Designing a minibinder against a Rhizobium BON domain protein

The target is a BON domain-containing protein from Rhizobium.

Target sequence: MFMSILPAGGIVGAQMAGLRAAVSSAIAYAAGLEDARISVTEDSGVIYLDGSAPSLRVLETAIGVARDIAGNAICNRIEPAY

Starting minibinder sequence: SSEDLFTIIEEAFVIAAIKLLKGAKSGKSLEEIKKIFKEMAEKMDSPEMKEVFKSIFEKLYRYIKRKLKNN

The predicted pose of the binder on its target:
């Protein structure tokens, strides 16, 4: 049995933690993103993408993966490293 | 500590997400992933946490279906 850690905003917080984890895992596992260094964080209902992308193709792939999962909650801050 | 419990919960989401994503690439593990998800969801004491797990799993499943299906 898993013990729940639910402060006052716990269900919403758990949903955002799960969504962040899903986005982070999908980016880490996506074909074509092996050379990218992308971190995924959550703050106040927004999922931020930080890091660097070695090409436009990699940048667009990372954003596309994230938006396919989390939609409009994604804020891209990935820097072009090309 | 409470940070350790939060970490364990987050790792369970990551493990489930990775198994789903890896299974989709191979195709042959989707039923295994569904079985693992059902087992994890049944272990949740809270109906609210079951709903959270279902919501995240559904988003990942739709993402993978979209990437694989062009019919």
């Amino acid at each position: 049995m898993f013990m729940s850690i639910l402060p006052a905003g716990g269900i919403v917080g758990a949903q955002m933690a799960g969504l962040r984890a899903a986005v982070s895992s999908a980016i880490a596992y996506a074909a074509g993103l092996e050379d990218a260094r992308i971190s995924v964080t959550e703050d106040s209902g927004v999922i931020y993408l930080d890091g660097s992308a070695p090409s436009l193709r990699v940048l667009e792939t990372a954003i596309g993966v994230a938006r396919d999962i989390a939609g409009n909650a994604i804020c891209n801050r990935i820097e072009p490293a090309y | 500590s409470s940070e350790d419990l939060f970490t364990i919960i987050e790792e369970a989401f990551v493990i489930a997400a990775i198994k789903l994503l890896k299974g989709a690439k191979s195709g042959k593990s989707l039923e295994e992933i569904k079985k693992i998800f059902k087992e994890m969801a049944e272990k949740m004491d809270s109906p609210e946490m079951k709903e959270v797990f279902k919501s995240i799993f559904e988003k990942l499943y739709r993402y993978i279906k979209r990437k694989l299906k062009n019919n």

All structures here are computed, and every outcome comes from comparing predicted interfaces rather than from measurement.

The first step, Y63->D in helix 3 of the binder, ranks worse than the starting sequence, which remains the working design. An aromatic ring gives way to a short, charged side chain, but neither version is placed reliably on the target, so contacts cannot explain the result.

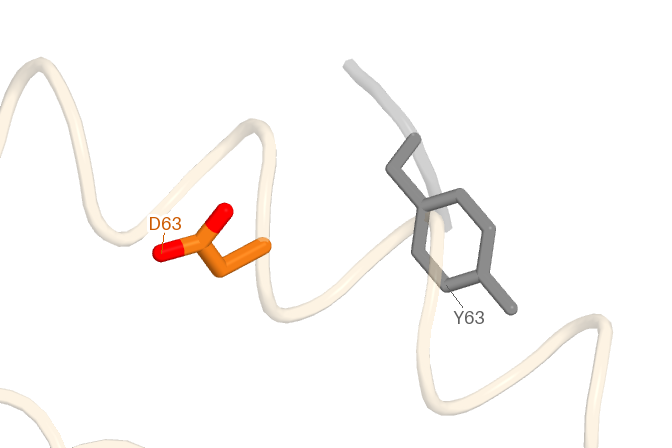
Y63->D, with the old binder laid onto the new pose, the old side chain gray and the new one orange; target residues, blue in close-ups, are too distant to be drawn here. Only one of the repeated predictions is pictured each time, with dashes for its possible hydrogen bonds; the description keeps to bonds found in a majority of the models.

At the same position, Y63->M is also disfavored by the calculation. Methionine keeps hydrophobic character while giving up the ring and hydroxyl. Both replacements are consistent with a preference for tyrosine, though the docking remains uncertain.

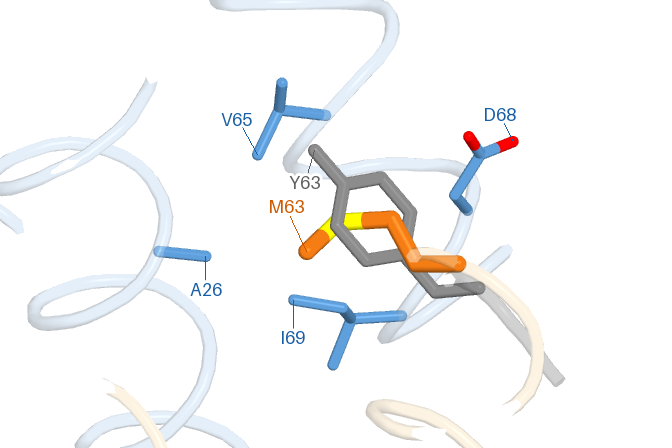
Y63->M, shown with target A26, V65, D68 and I69.

Next, L60->Q in helix 3 gives a predicted loss. A polar amide replaces a greasy side chain of similar size, and with no dependable pose, the loss cannot be traced to any target residue.

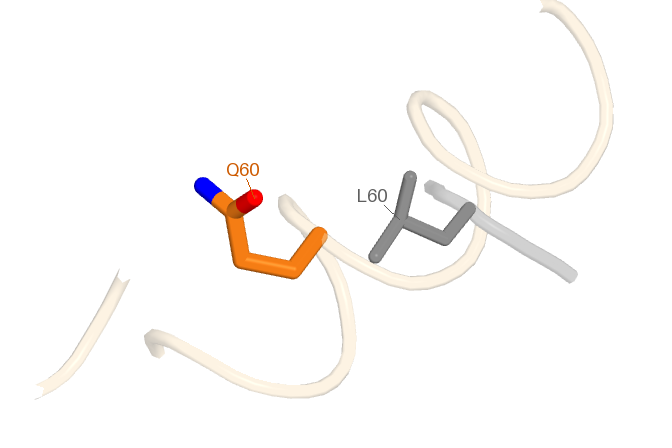
L60->Q, with the old binder laid onto the new pose and no target residue near enough to draw.

In helix 1, K22->M lowers predicted affinity. The mutation removes a positive charge and keeps a long, flexible chain. The binder's placement is still unresolved, so the cause stays open.

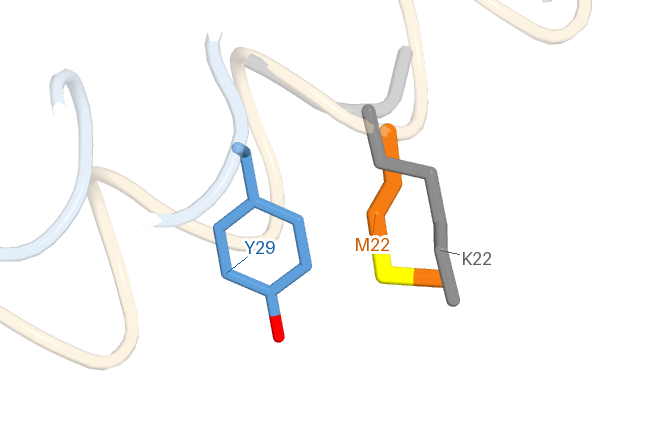
K22->M, shown with target Y29.

M49->T, in helix 3, is predicted to diminish binding. Threonine is shorter, more polar and less suited to a helix than methionine. Any of these could matter, but neither version docks clearly enough to tell.

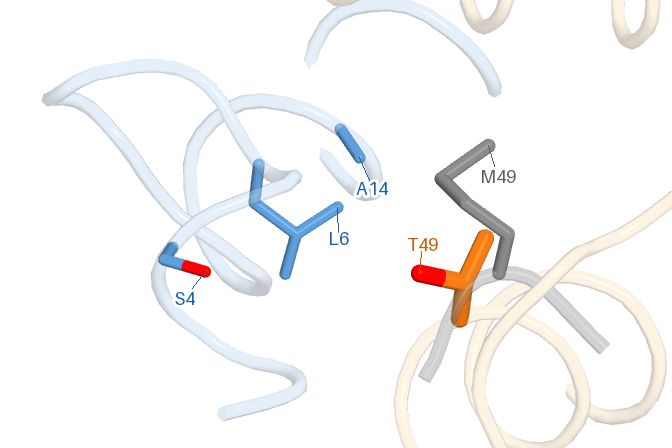
M49->T, shown with target S4, L6 and A14.

Back in helix 1, L21->M is predicted to boost binding greatly and enters the working design. The binder now has a well-defined position, with its M21 resting against S25, A26 and Y29 on a target helix. Methionine is longer and more flexible than the branched leucine, which may let it lie across the small serine and alanine and reach the tyrosine ring. Even a conservative exchange of hydrophobic residues can thus matter a great deal.

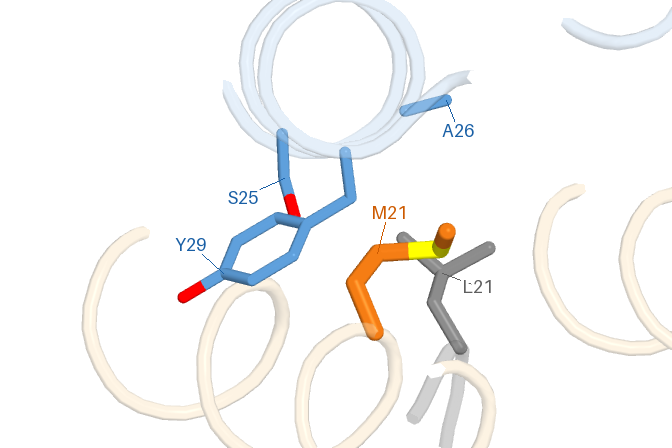
L21->M, shown with target S25, A26 and Y29.

With L60->K, predicted affinity is far lower. The binder's leucine sits against target A22, whereas the lysine variant can no longer be placed with confidence. An alanine methyl group offers nothing to compensate a buried charge. Together with the earlier glutamine, this suggests that position 60 needs a nonpolar side chain.

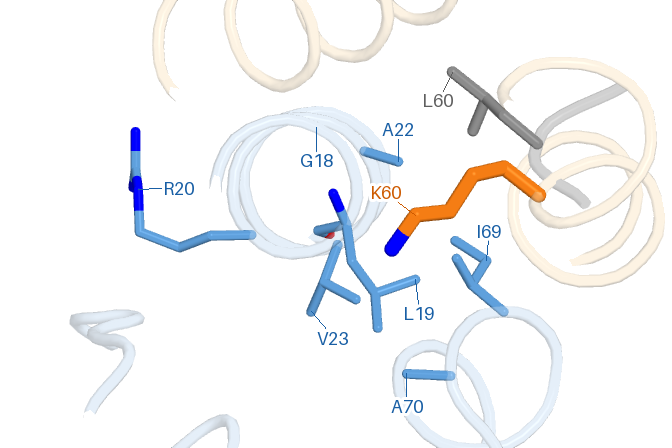
L60->K, with the variant laid onto the earlier design's pose, among target residues including L19, A22, V23 and I69.

F6->Y in helix 1 leaves the ranking about the same and is not kept. The phenylalanine touches target G10, while the tyrosine lies against target G13 and hydrogen-bonds to its backbone. Meanwhile, a hydrogen bond from the backbone of binder A17 to target S25 disappears, so the gain and the loss may cancel.

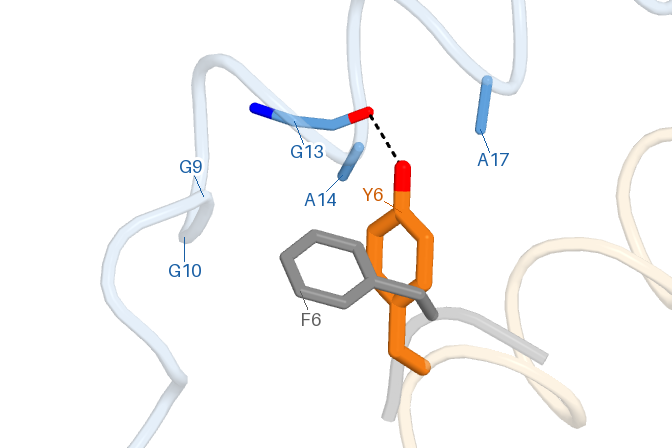
F6->Y, shown with target G9, G10, G13, A14 and A17.

One turn along the helix, I9->T makes little predicted difference, and isoleucine stays. A glancing contact with target A14 is exchanged for threonine packing against target I5. The position appears to tolerate a smaller, more polar residue, perhaps because isoleucine contributes little to the interface.

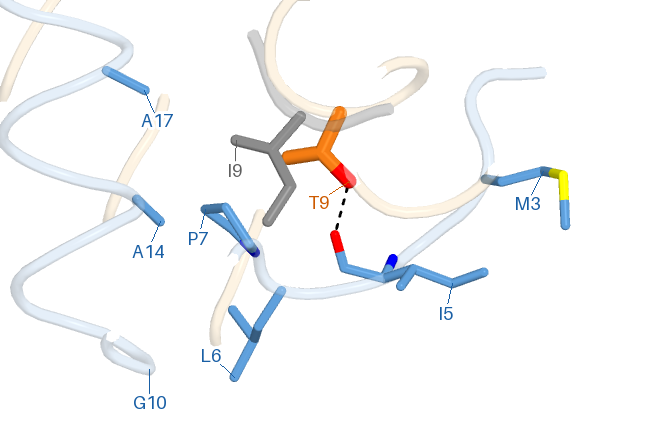
I9->T, shown with target residues including I5, L6 and A14.

E48->R in helix 3 is strongly disfavored by the calculation. Glutamate only grazes target I11, and arginine lies against it more fully, so the contacts do not explain the loss. Reversing the charge might disturb the binder's own electrostatics. More contact alone does not guarantee a better prediction.

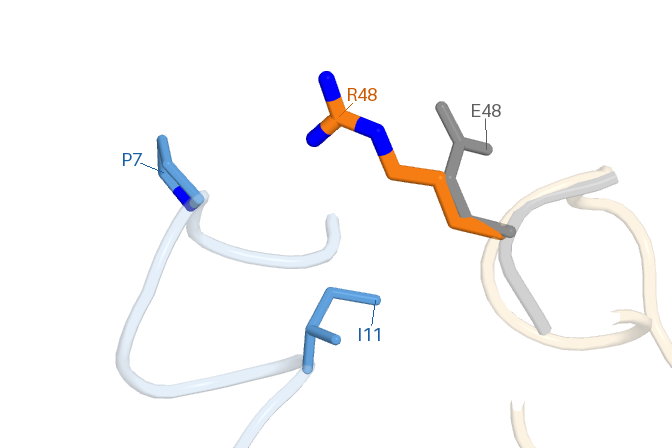
E48->R, shown with target P7 and I11.

In helix 1, K25->E brings a large predicted loss. The lysine lies along target Y29, and with glutamate the docking becomes uncertain. A long aliphatic chain with a positive tip generally suits an aromatic ring, and the shorter, negative glutamate is probably a poor substitute.

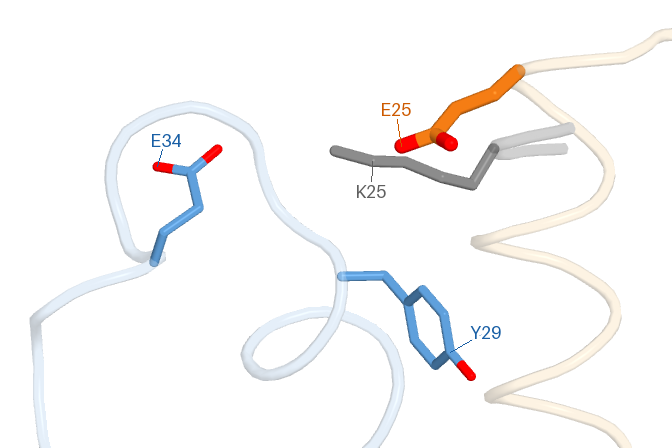
K25->E, with the variant laid onto the earlier design's pose, near target Y29 and E34.

The next step, E10->V, ranks worse. In helix 1, the glutamate touches target A17 and forms a salt bridge with target R20. With valine the binder shifts, and position 10 meets target G18, A21 and A22 instead. Binder E11 takes over the salt bridge and touches target A21, and binder V14 reaches target A22, but binder F13 loses its contacts with target A14, A17 and G18. The new interactions seem not to make up for displacing that ring.

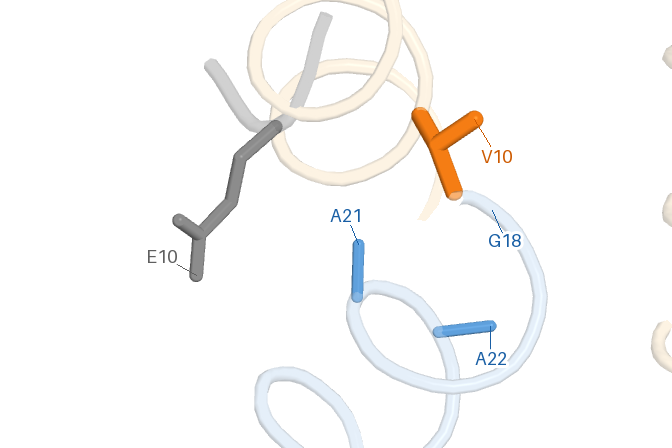
E10->V, with the old binder laid onto the new pose, beside target G18, A21 and A22.

F13->H is predicted to diminish binding sharply. The phenylalanine covers target A14, A17 and G18, whose minimal side chains leave a flat patch on the helix. Histidine is also a ring, but smaller and more polar, and the variant has no reliable pose. The patch seems to call for a hydrophobic cover.

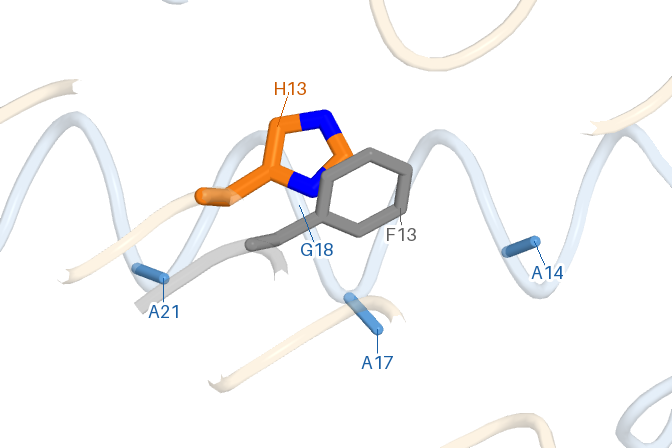
F13->H, shown with target A14, A17, G18 and A21.

At the adjacent position, V14->D gives a predicted gain and joins M21 in the working design. Valine merely brushes target R20 and A21, while aspartate forms a salt bridge with R20. Binder E10 gives up its own bridge to that arginine, and the backbone of binder A17 loses its hydrogen bond to target S25. A gain despite these losses suggests that position 14 is the better place from which to pair with the arginine.

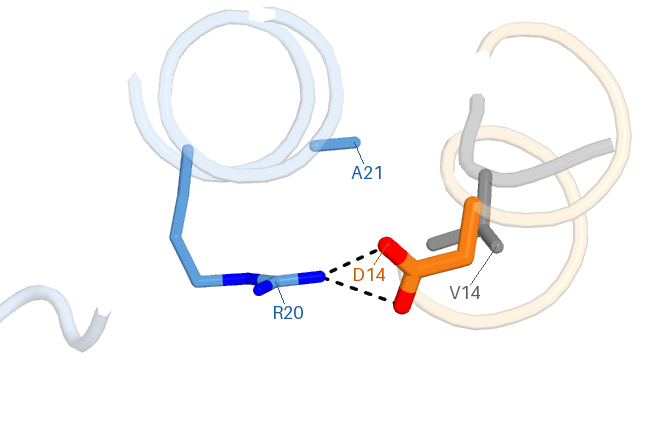
V14->D, shown with target R20 and A21.

Predicted affinity is lower with F13->Q. Glutamine hydrogen-bonds to the backbone of target A14 and still touches G18, but lacks the ring's packing against target A14 and A17. As with histidine, a polar side chain appears unable to replace the broad nonpolar face of phenylalanine.

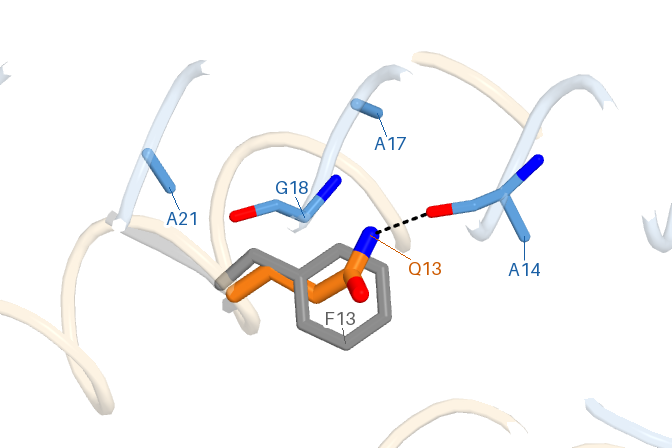
F13->Q, shown with target A14, A17, G18 and A21.

In helix 3, I56->V is favored by the calculation and is carried forward. Both residues sit against target Q15, G18 and L19, so the local contacts do not account for the gain. Elsewhere, binder F6 gains contact with target A17. Valine is one carbon smaller, which may let the binder's helices settle more snugly onto the target.

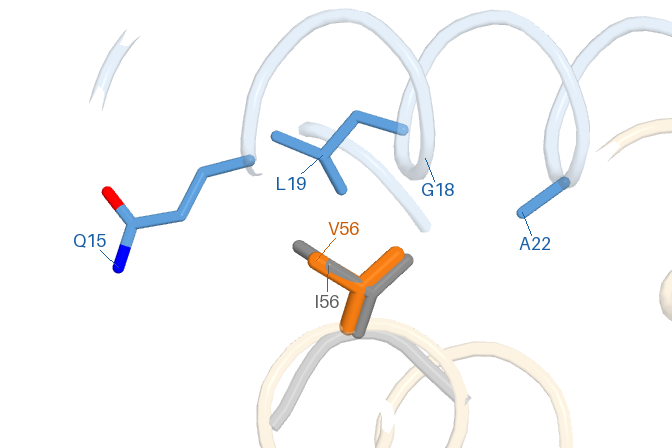
I56->V, shown with target Q15, G18, L19 and A22.

E48->V leaves predicted affinity essentially unchanged, so glutamate stays. Valine packs against target L6 and I11, where glutamate hardly reaches I11. As with arginine, added contact here brings no benefit, although the small neutral residue is tolerated far better than the long positive one.

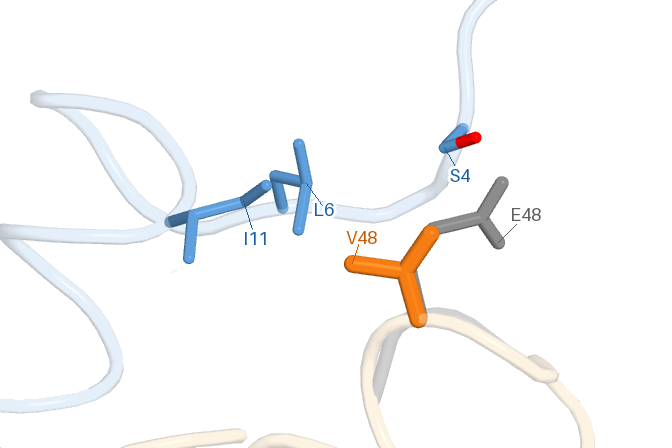
E48->V, shown with target S4, L6 and I11.

The best design overall is L21->M + V14->D + I56->V. It ranks far better than the starting sequence, and its interface is predicted with confidence.

Final sequence: SSEDLFTIIEEAFDIAAIKLMKGAKSGKSLEEIKKIFKEMAEKMDSPEMKEVFKSVFEKLYRYIKRKLKNN

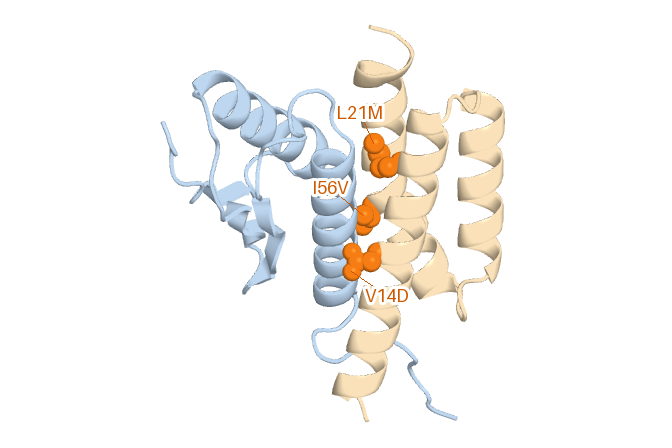
The whole final complex, with the target pale blue, the binder pale orange and the side chains that differ from the start as orange spheres.

The predictions favor a binder that lays two helices over the target's alanine- and glycine-rich helical surface. On binder helix 1, they favor phenylalanine at 13 over target A17 and G18, aspartate at 14 paired with target R20, and above all methionine at 21 across target S25, A26 and Y29. Lysines at binder positions 22 and 25 also lie against that tyrosine.

On helix 3, they favor mostly nonpolar side chains: methionine at 49 against target L6 and A14, a compact valine at 56 against target Q15, G18 and L19, leucine at 60 on target A22, and tyrosine at 63 against target A26, V65, D68 and I69. Binder R66 and K67 add polar contacts to target D68, though no step tests them. The changes to avoid, by these predictions, are polar residues at 13 or 60, threonine at 49, loss of the ring at 63, valine at 10, methionine at 22, and charge reversal at 25 or 48.